The target is a pyridoxamine 5'-phosphate oxidase from Amycolatopsis. The site lies mostly on its beta strands, with some neighboring loop and helix, and the binder is a helical minibinder of 63 residues.

Target sequence: MGGSRAESLSHGECLRLLGRAGVGRVVYTKHAMPAIDLVAYTMREGAVIIRSPGDSELPAAVRNAVVAFQADRLSADLADGWTVSVVGHATEISDRTEVTELAALPELSAPPPWATSGADRFLKITVKLASGTRMGDGR

Starting binder sequence: MTKEEELELVFDYAIFFLEQKSSYGRKLKEQDNDEEDLEFVANSVKKGLKEFKDRAIEILERD

Structure prediction before any mutation:
Amino acid sequence: MGGSRAESLSHGECLRLLGRAGVGRVVYTKHAMPAIDLVAYTMREGAVIIRSPGDSELPAAVRNAVVAFQADRLSADLADGWTVSVVGHATEISDRTEVTELAALPELSAPPPWATSGADRFLKITVKLASGTRMGDGR
Amino acid sequence: MTKEEELELVFDYAIFFLEQKSSYGRKLKEQDNDEEDLEFVANSVKKGLKEFKDRAIEILERD
Repeated sequence: MGGSRAESLSHGECLRLLGRAGVGRVVYTKHAMPAIDLVAYTMREGAVIIRSPGDSELPAAVRNAVVAFQADRLSADLADGWTVSVVGHATEISDRTEVTELAALPELSAPPPWATSGADRFLKITVKLASGTRMGDGR
Repeated sequence: MTKEEELELVFDYAIFFLEQKSSYGRKLKEQDNDEEDLEFVANSVKKGLKEFKDRAIEILERD
């Protein structure tokens, strides 16, 4: 039945694999309870960059907070792929030049916003802890 | 759900939140004795505690 079914990943391998997907989950505290939001993201300089809708509560809830983030890429039979979880420090990117640059990235394009009335906001999770598992080829 | 039940959920999560941030802070100290990172964690805990307090007050003042 082939080689290893799963293997633990180093910090550097986790960050590299996160660069291969564009959708993940932020795990955080909202209104004194755990919350999870599905987000589009990209990796830049070892950090998770997230585009959040303008009227979302996510930016205020995670600004200056410790959060978790998870992404994965799995084949339908779960025999190939990877999952990565990180914990880090979330801040909001407010520099207008940086925001303009990030808004132009295709990997952060959001679907047309149905309920959004403001400009999208960008969040940065500086990764401090990373763990993950790779199955099969792990592509 | 009664007020008592809601408060229990908030406090259960607050305890878990504190335990998780404490464990995380210890791991940071082992890996990188960066004062700025430890201060970030402390401020994140204060933010969370304020939220737990505000939520508890909301529950008690409902009706």

One part of the site places the target's nonpolar Ala65, Val66, Val87 and Leu129 beside Asn64, His89 and Lys128. Another runs from target Thr29 through a short loop at His31 and Ala32 to Pro34.

All structures and effects on binding described here are a prediction model's plausible estimates, and none has been measured. Each variant adds mutations to the reference, meaning the best binder so far, which is initially the starting design.

## Variant 1

Relative to the reference, Phe16Leu with Lys21Gln is predicted to bind about the same. Both sit on binder helix 1, where position 16 makes no lasting contact as either residue. Lys21 rests against target Val66, while glutamine only grazes it, which suggests that this packing can loosen at little cost. The reference is unchanged.

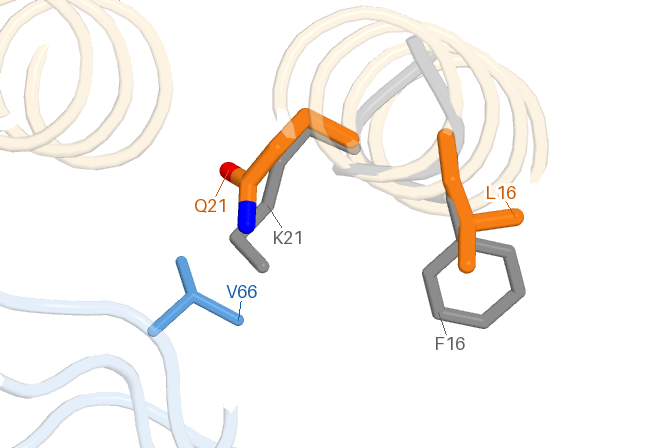
Lys21Gln and Phe16Leu with target Val66, showing old side chains in gray, new ones in orange and the target in blue. Only one of the repeated predictions is pictured each time, with dashes for its possible hydrogen bonds; some don't hold up in repeat predictions, and the text doesn't count them.

## Variant 2

If the binder takes on Lys21Phe and Leu28Tyr, its engagement with the target is expected to be impaired. On helix 1, Phe21 still meets target Val66, and Tyr28 keeps leucine's contact with target Lys128 while adding packing and a hydrogen bond to His89. Other contacts appear too, but binder Phe40 loses target Val66, so the larger rings may disturb the existing fit.

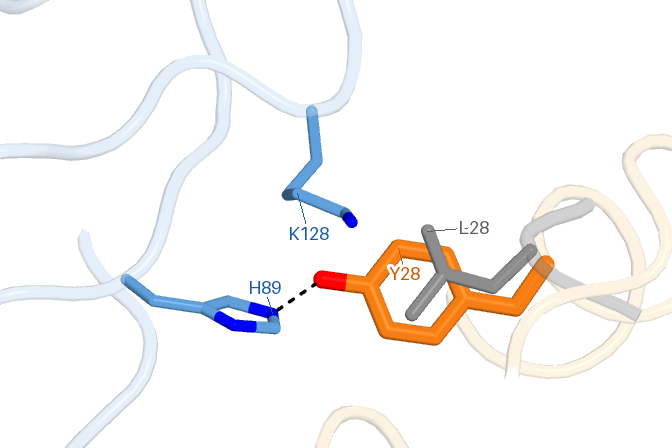
Leu28Tyr with target His89 and Lys128.

## Variant 3

Consider Gln31Trp with Phe52Ile. Predicted affinity falls far below that of the reference, and the binder can no longer be placed reliably. In the reference, Gln31 in the binder's loop brushes target Lys128 and Leu129, and Phe52 on helix 2 lies against target Ala32. Either the added bulk or the lost ring could be responsible.

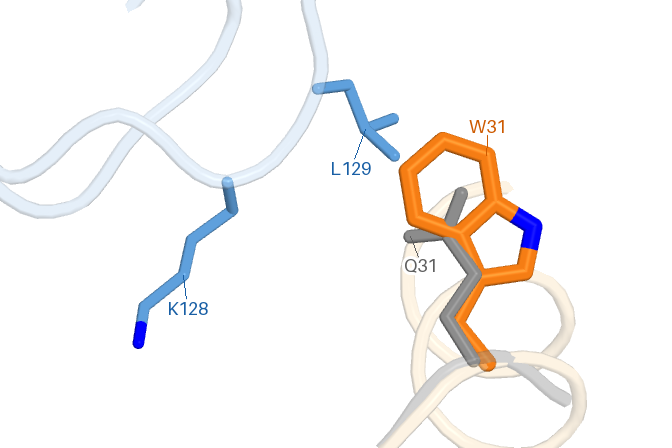
Gln31Trp with target Lys128 and Leu129.

## Variant 4

For Tyr24Gly with Phe52Val, the predicted binding outlook is strongly negative. Tyr24 on helix 1 spreads over target Val66, Val87, His89, Lys128 and Leu129 and hydrogen-bonds to His89. Glycine removes that side chain and tends to destabilize helices, while valine shrinks the residue facing target Ala32. No dependable bound arrangement emerges, and both mutations may contribute.

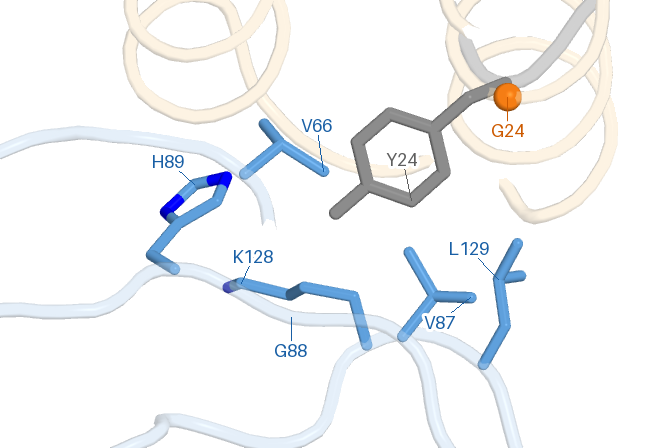
Tyr24Gly with target Val66, Val87, His89, Lys128 and Leu129.

## Variant 5

As a result of Phe17Ile and Phe40Ile, much of the predicted affinity is lost. Binder Phe17 only skims target Thr29, but Phe40 on helix 2 covers target Asn64, Ala65, Val66, His89 and Thr91. The variant's placement is uncertain. Branched isoleucine may be a poor substitute for a flat ring on this surface, although Phe17 could also support the binder's fold.

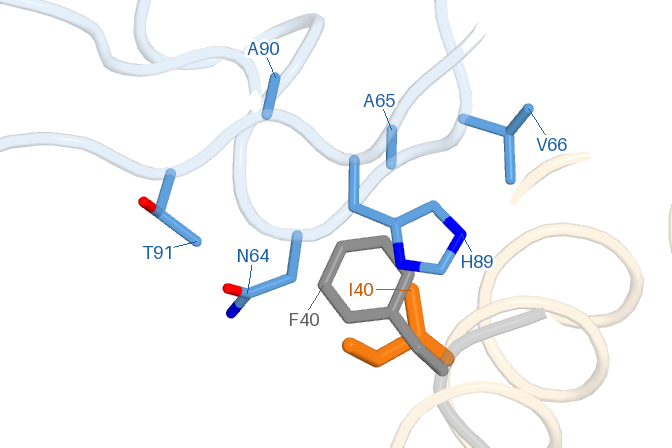
Phe40Ile with target Asn64, Ala65, Val66, His89 and Thr91.

## Variant 6

Compared with the reference, Gln31Trp with Phe40Val is predicted to bind worse. Trp31 settles against target Leu129, but Val40 retains only target Ala65 and His89 from the patch that phenylalanine covers. New contacts from binder Leu9 and Glu51 apparently do not compensate. Since this variant still docks, Trp31 alone seems unlikely to explain variant 3.

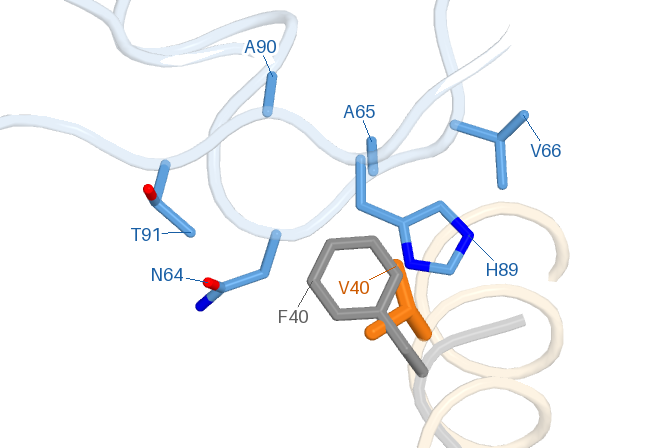
Phe40Val with target Asn64, Ala65, Val66, His89 and Thr91.

## Variant 7

With Asp37Thr and Phe40Ile, the binder's engagement is predicted to be severely impaired. In the reference, Asp37 on helix 2 touches target His89 and forms a salt bridge with Lys128. Neutral threonine cannot supply that charge, and the nearby ring at position 40 goes with it. The combined loss may be why no clear binding mode is found.

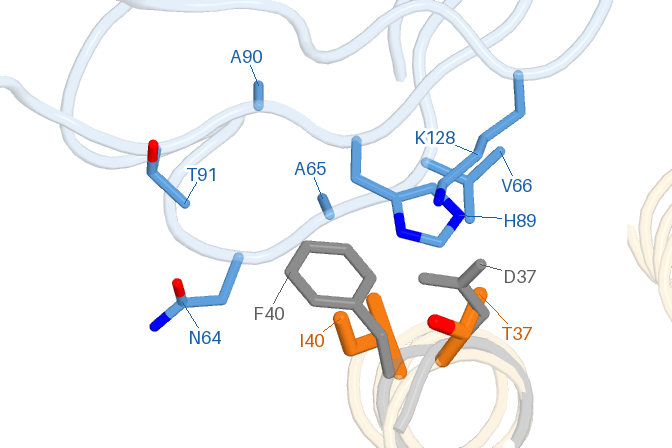
Phe40Ile and Asp37Thr with target Asn64, Val66, His89, Thr91 and Lys128.

## Variant 8

Take Tyr24Leu with Phe40Gln. Modelled affinity is greatly lowered, and the complex is poorly defined. Both original rings contact target Val66 and His89, one from each binder helix. Leucine lacks tyrosine's hydroxyl and flat face, and glutamine brings a polar amide to a partly nonpolar patch, so both plausibly fit less well.

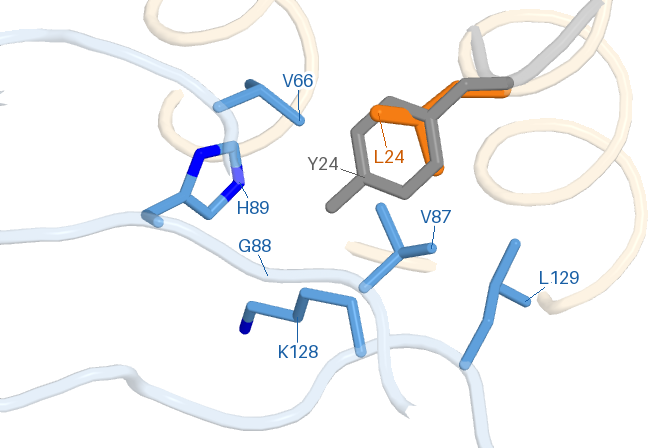
Tyr24Leu with target Val66, Val87, His89, Lys128 and Leu129.

## Variant 9

The computed binding outlook for Glu51Asn with Arg55His is negative. On helix 2, Glu51 hardly reaches target Thr29 through Ala32, whereas Asn51 leans on His31 and hydrogen-bonds to the Ala32 backbone. Binder His55 keeps arginine's contact with target Ala32. These contacts do not explain the decline, though losing a possible charge pair within the helix might.

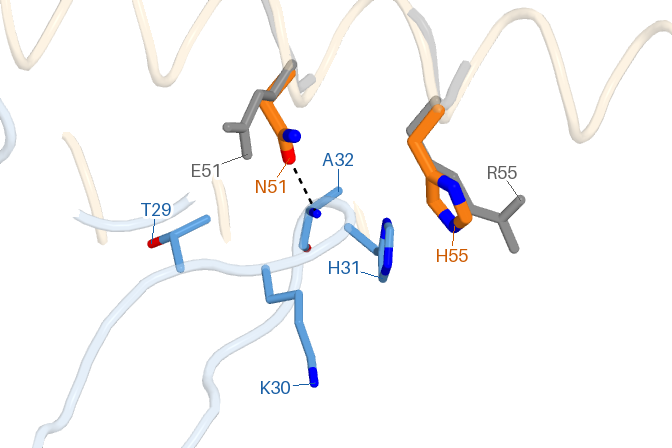
Glu51Asn and Arg55His with target Thr29, Lys30, His31 and Ala32.

## Variant 10

Phe40Leu and Glu51His bring a large loss of predicted affinity. The binder has no trustworthy position, so its new contacts are unknown. Leucine keeps position 40 hydrophobic, hinting that this alone is insufficient against target Val66 and His89, but histidine near the target's loop may share the blame.

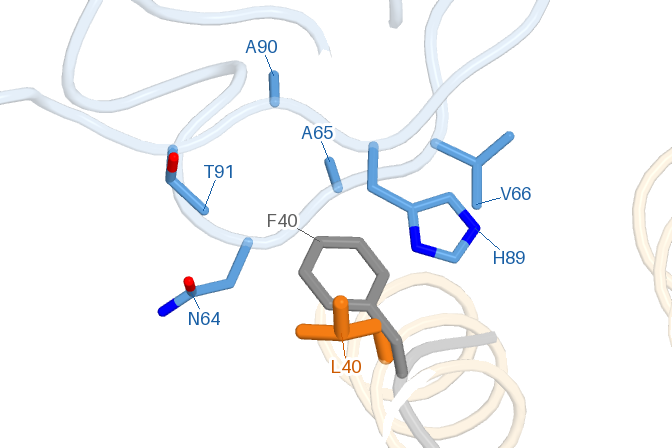
Phe40Leu with target Asn64, Ala65, Val66, His89 and Thr91.

## Variant 11

Relative to the reference, Tyr24Glu with Gln31Phe is expected to bind worse. Glu24 touches only target Val87, giving up tyrosine's broad packing and its hydrogen bond to His89. Binder Asp37 and Phe40 also lose some packing. Phe31 now lies against target Lys128 and Leu129, which may partly offset placing a charge on a largely nonpolar surface.

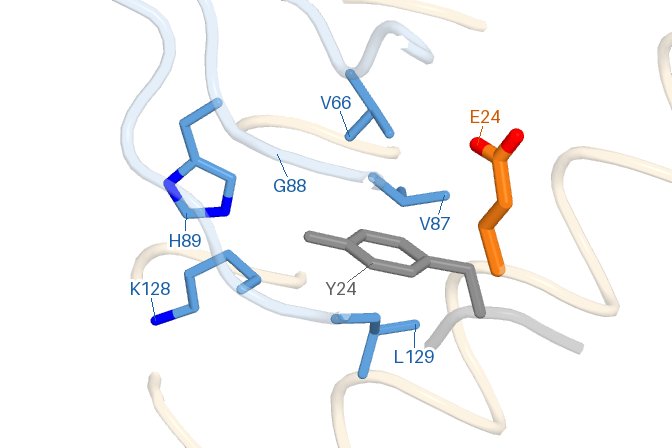
Tyr24Glu with target Val66, Val87, His89, Lys128 and Leu129.

## Variant 12

If the binder takes on Phe40Leu and Phe52Lys, its engagement is expected to be much weaker. Helix 2 loses the rings that meet target Val66 and Ala32, and no convincing complex forms. Leu40 has now fared badly with different partners, which casts suspicion on it without isolating its effect.

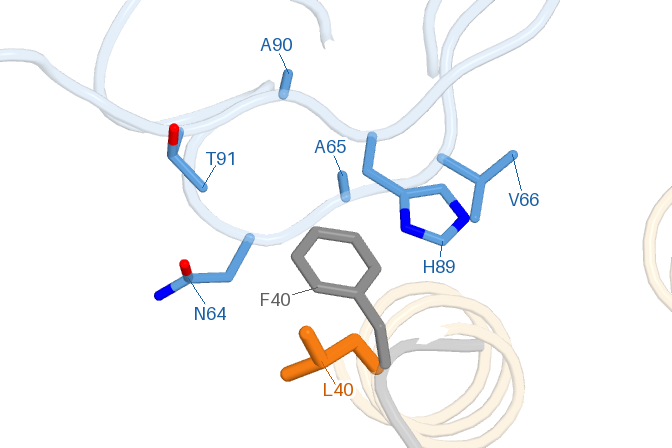
Phe40Leu, with the variant overlaid on the reference pose, beside target Asn64, Ala65, Val66, His89 and Thr91.

## Variant 13

Consider Phe17Gly with Phe40Asn. Expected affinity drops steeply, and the docking is unresolved. Small, polar asparagine is unlikely to cover target Ala65, Val66 and His89 as Phe40 does. Glycine removes a faint contact with target Thr29 and may also loosen helix 1.

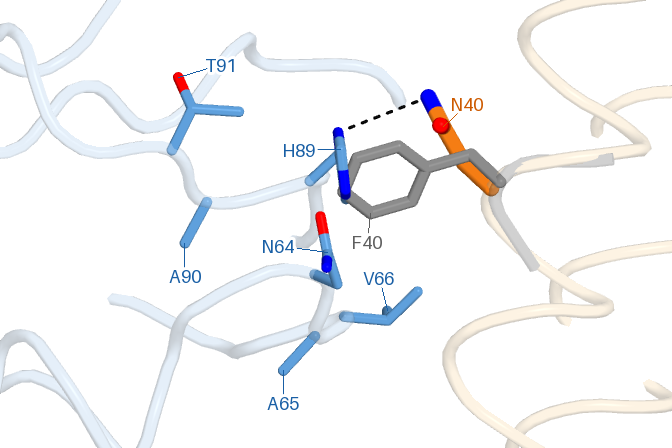
Phe40Asn with target Asn64, Ala65, Val66, His89 and Thr91.

## Variant 14

For Leu9Pro with Asn43Met, the predicted binding outlook is positive. Neither original residue holds a steady contact with the target. Met43 on helix 2 now reaches target Asn64, while Pro9 on helix 1 just brushes target Met33. Methionine's long, flexible chain plausibly extends the interface beside binder Phe40, but proline, usually awkward in a helix, may have its own effect. Both mutations are carried into the new reference.

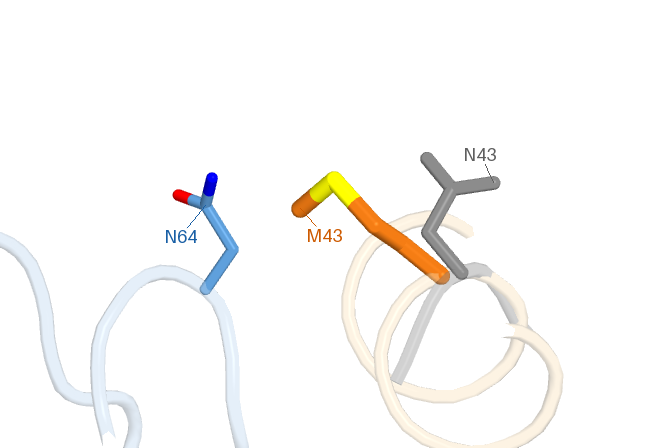
Asn43Met with target Asn64.

## Variant 15

As a result of Pro9Val and Met43Glu, predicted affinity is lost against the new reference. Val9 sits more firmly on target Met33 than proline does, but Glu43 lets go of target Asn64. This fits the idea that packing at position 43 matters more than contact at position 9. Neither mutation is kept.

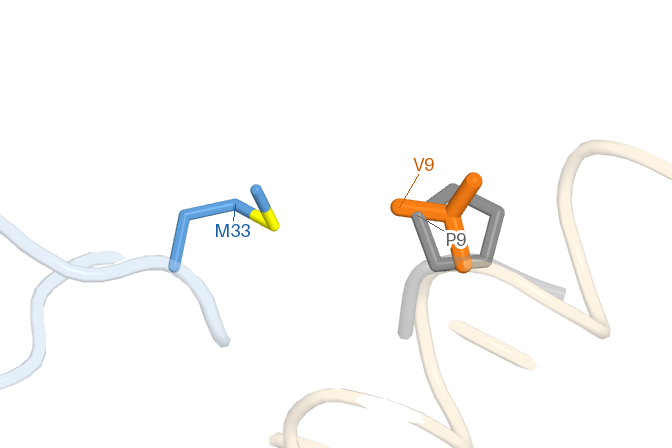
Pro9Val with target Met33.

## Variant 16

Met43Gly with Gly48Gln is predicted to bind worse than the reference. Gln48 on helix 2 gains a contact with target Thr29, while Gly43 has no side chain to offer target Asn64. Binder Lys47 also leaves target Ala65, and binder Glu51 loses the hydrogen bond to the target's Ala32 backbone that it makes in this reference. The helix may be seated less well.

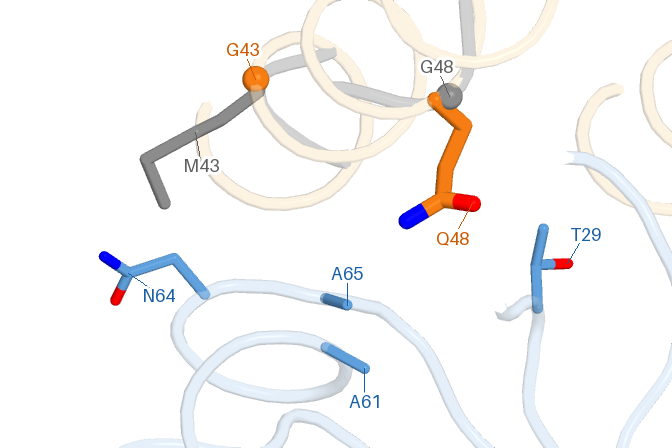
Gly48Gln and Met43Gly with target Thr29, Ala61, Asn64 and Ala65.

## Variant 17

With Glu8Lys and Lys21His, the binder's engagement is expected to be enhanced. On helix 1, His21 meets target Val66 as lysine does, and position 8 has no persistent contact before or after. The contacts leave the gain unexplained, although a compact ring or redistributed charge could help. This variant becomes the reference.

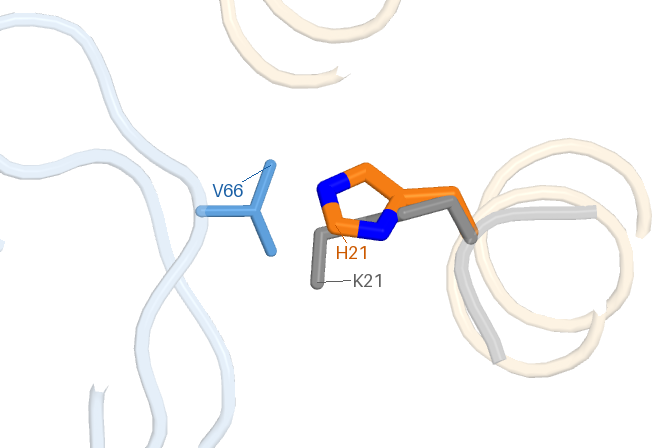
Lys21His with target Val66.

## Variant 18

Take Asp37Met with Glu51Asp. Computed affinity is far lower than the reference's. Met37 still touches target Lys128 but loses the salt bridge and the packing against His89. Asp51 keeps the hydrogen bond to target Ala32 and adds contact with His31. The missing charge pair is therefore the likelier cause, consistent with variant 7, though neither variant isolates it.

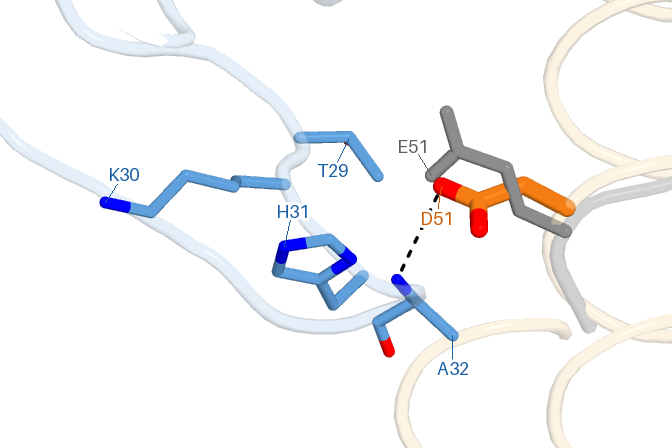
Glu51Asp with target Thr29, Lys30, His31 and Ala32.

## Variant 19

With Met43Gln and Glu51Gln, predicted affinity is essentially neither gained nor lost. Gln43 keeps only a glancing contact with target Asn64, while Gln51 hydrogen-bonds to the target backbone at Thr29 and His31 as well as Ala32. An amide can both donate and accept hydrogen bonds, so a gain there may balance weaker packing at position 43. The reference stands.

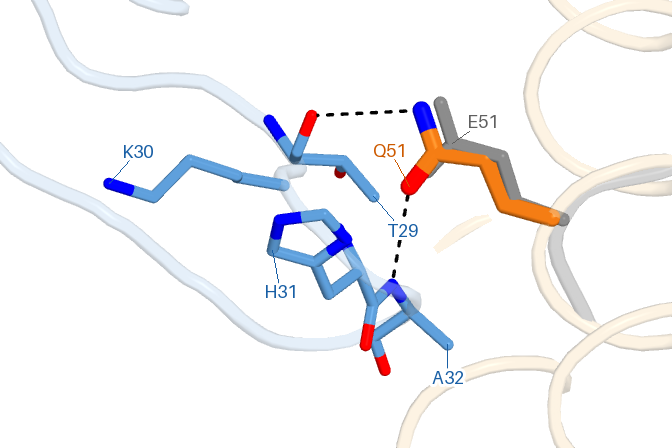
Glu51Gln with target Thr29, Lys30, His31 and Ala32.

## The final design

The best design is variant 17, which carries Glu8Lys, Leu9Pro, Lys21His and Asn43Met. It is predicted to bind far better than the start, with a confidently modelled interface.

Final binder sequence: MTKEEELKPVFDYAIFFLEQHSSYGRKLKEQDNDEEDLEFVAMSVKKGLKEFKDRAIEILERD

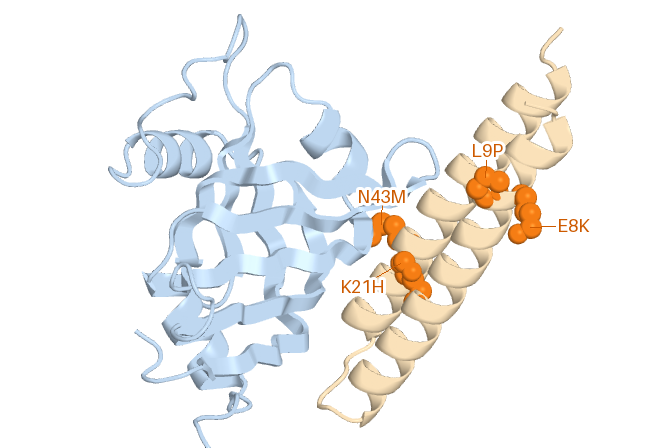
The whole final complex, with the target in pale blue, the binder in pale orange and side chains that differ from the start as orange spheres.

The predictions favor a binder with aromatic rings at Tyr24 and Phe40 covering the target's Val66 and His89, and a negative charge at Asp37 paired with target Lys128. Around that center, they favor a long nonpolar side chain at binder position 43 facing target Asn64, and they accommodate histidine at 21 and glutamate or glutamine at 51. Binder Phe52, against target Ala32, is worth retaining, since every variant replacing it fares far worse. Binder Tyr13, Ser44 and Lys47 supply hydrogen bonds to target Thr29 and the backbones of Val66 and Ala60, respectively, but their importance is untested.

Because the mutations come in pairs, each of these preferences is an inference. The predictions argue against smaller or nonaromatic residues at binder positions 24 and 40, against removing the charge at 37, and against adding peripheral contacts at the expense of the central packing.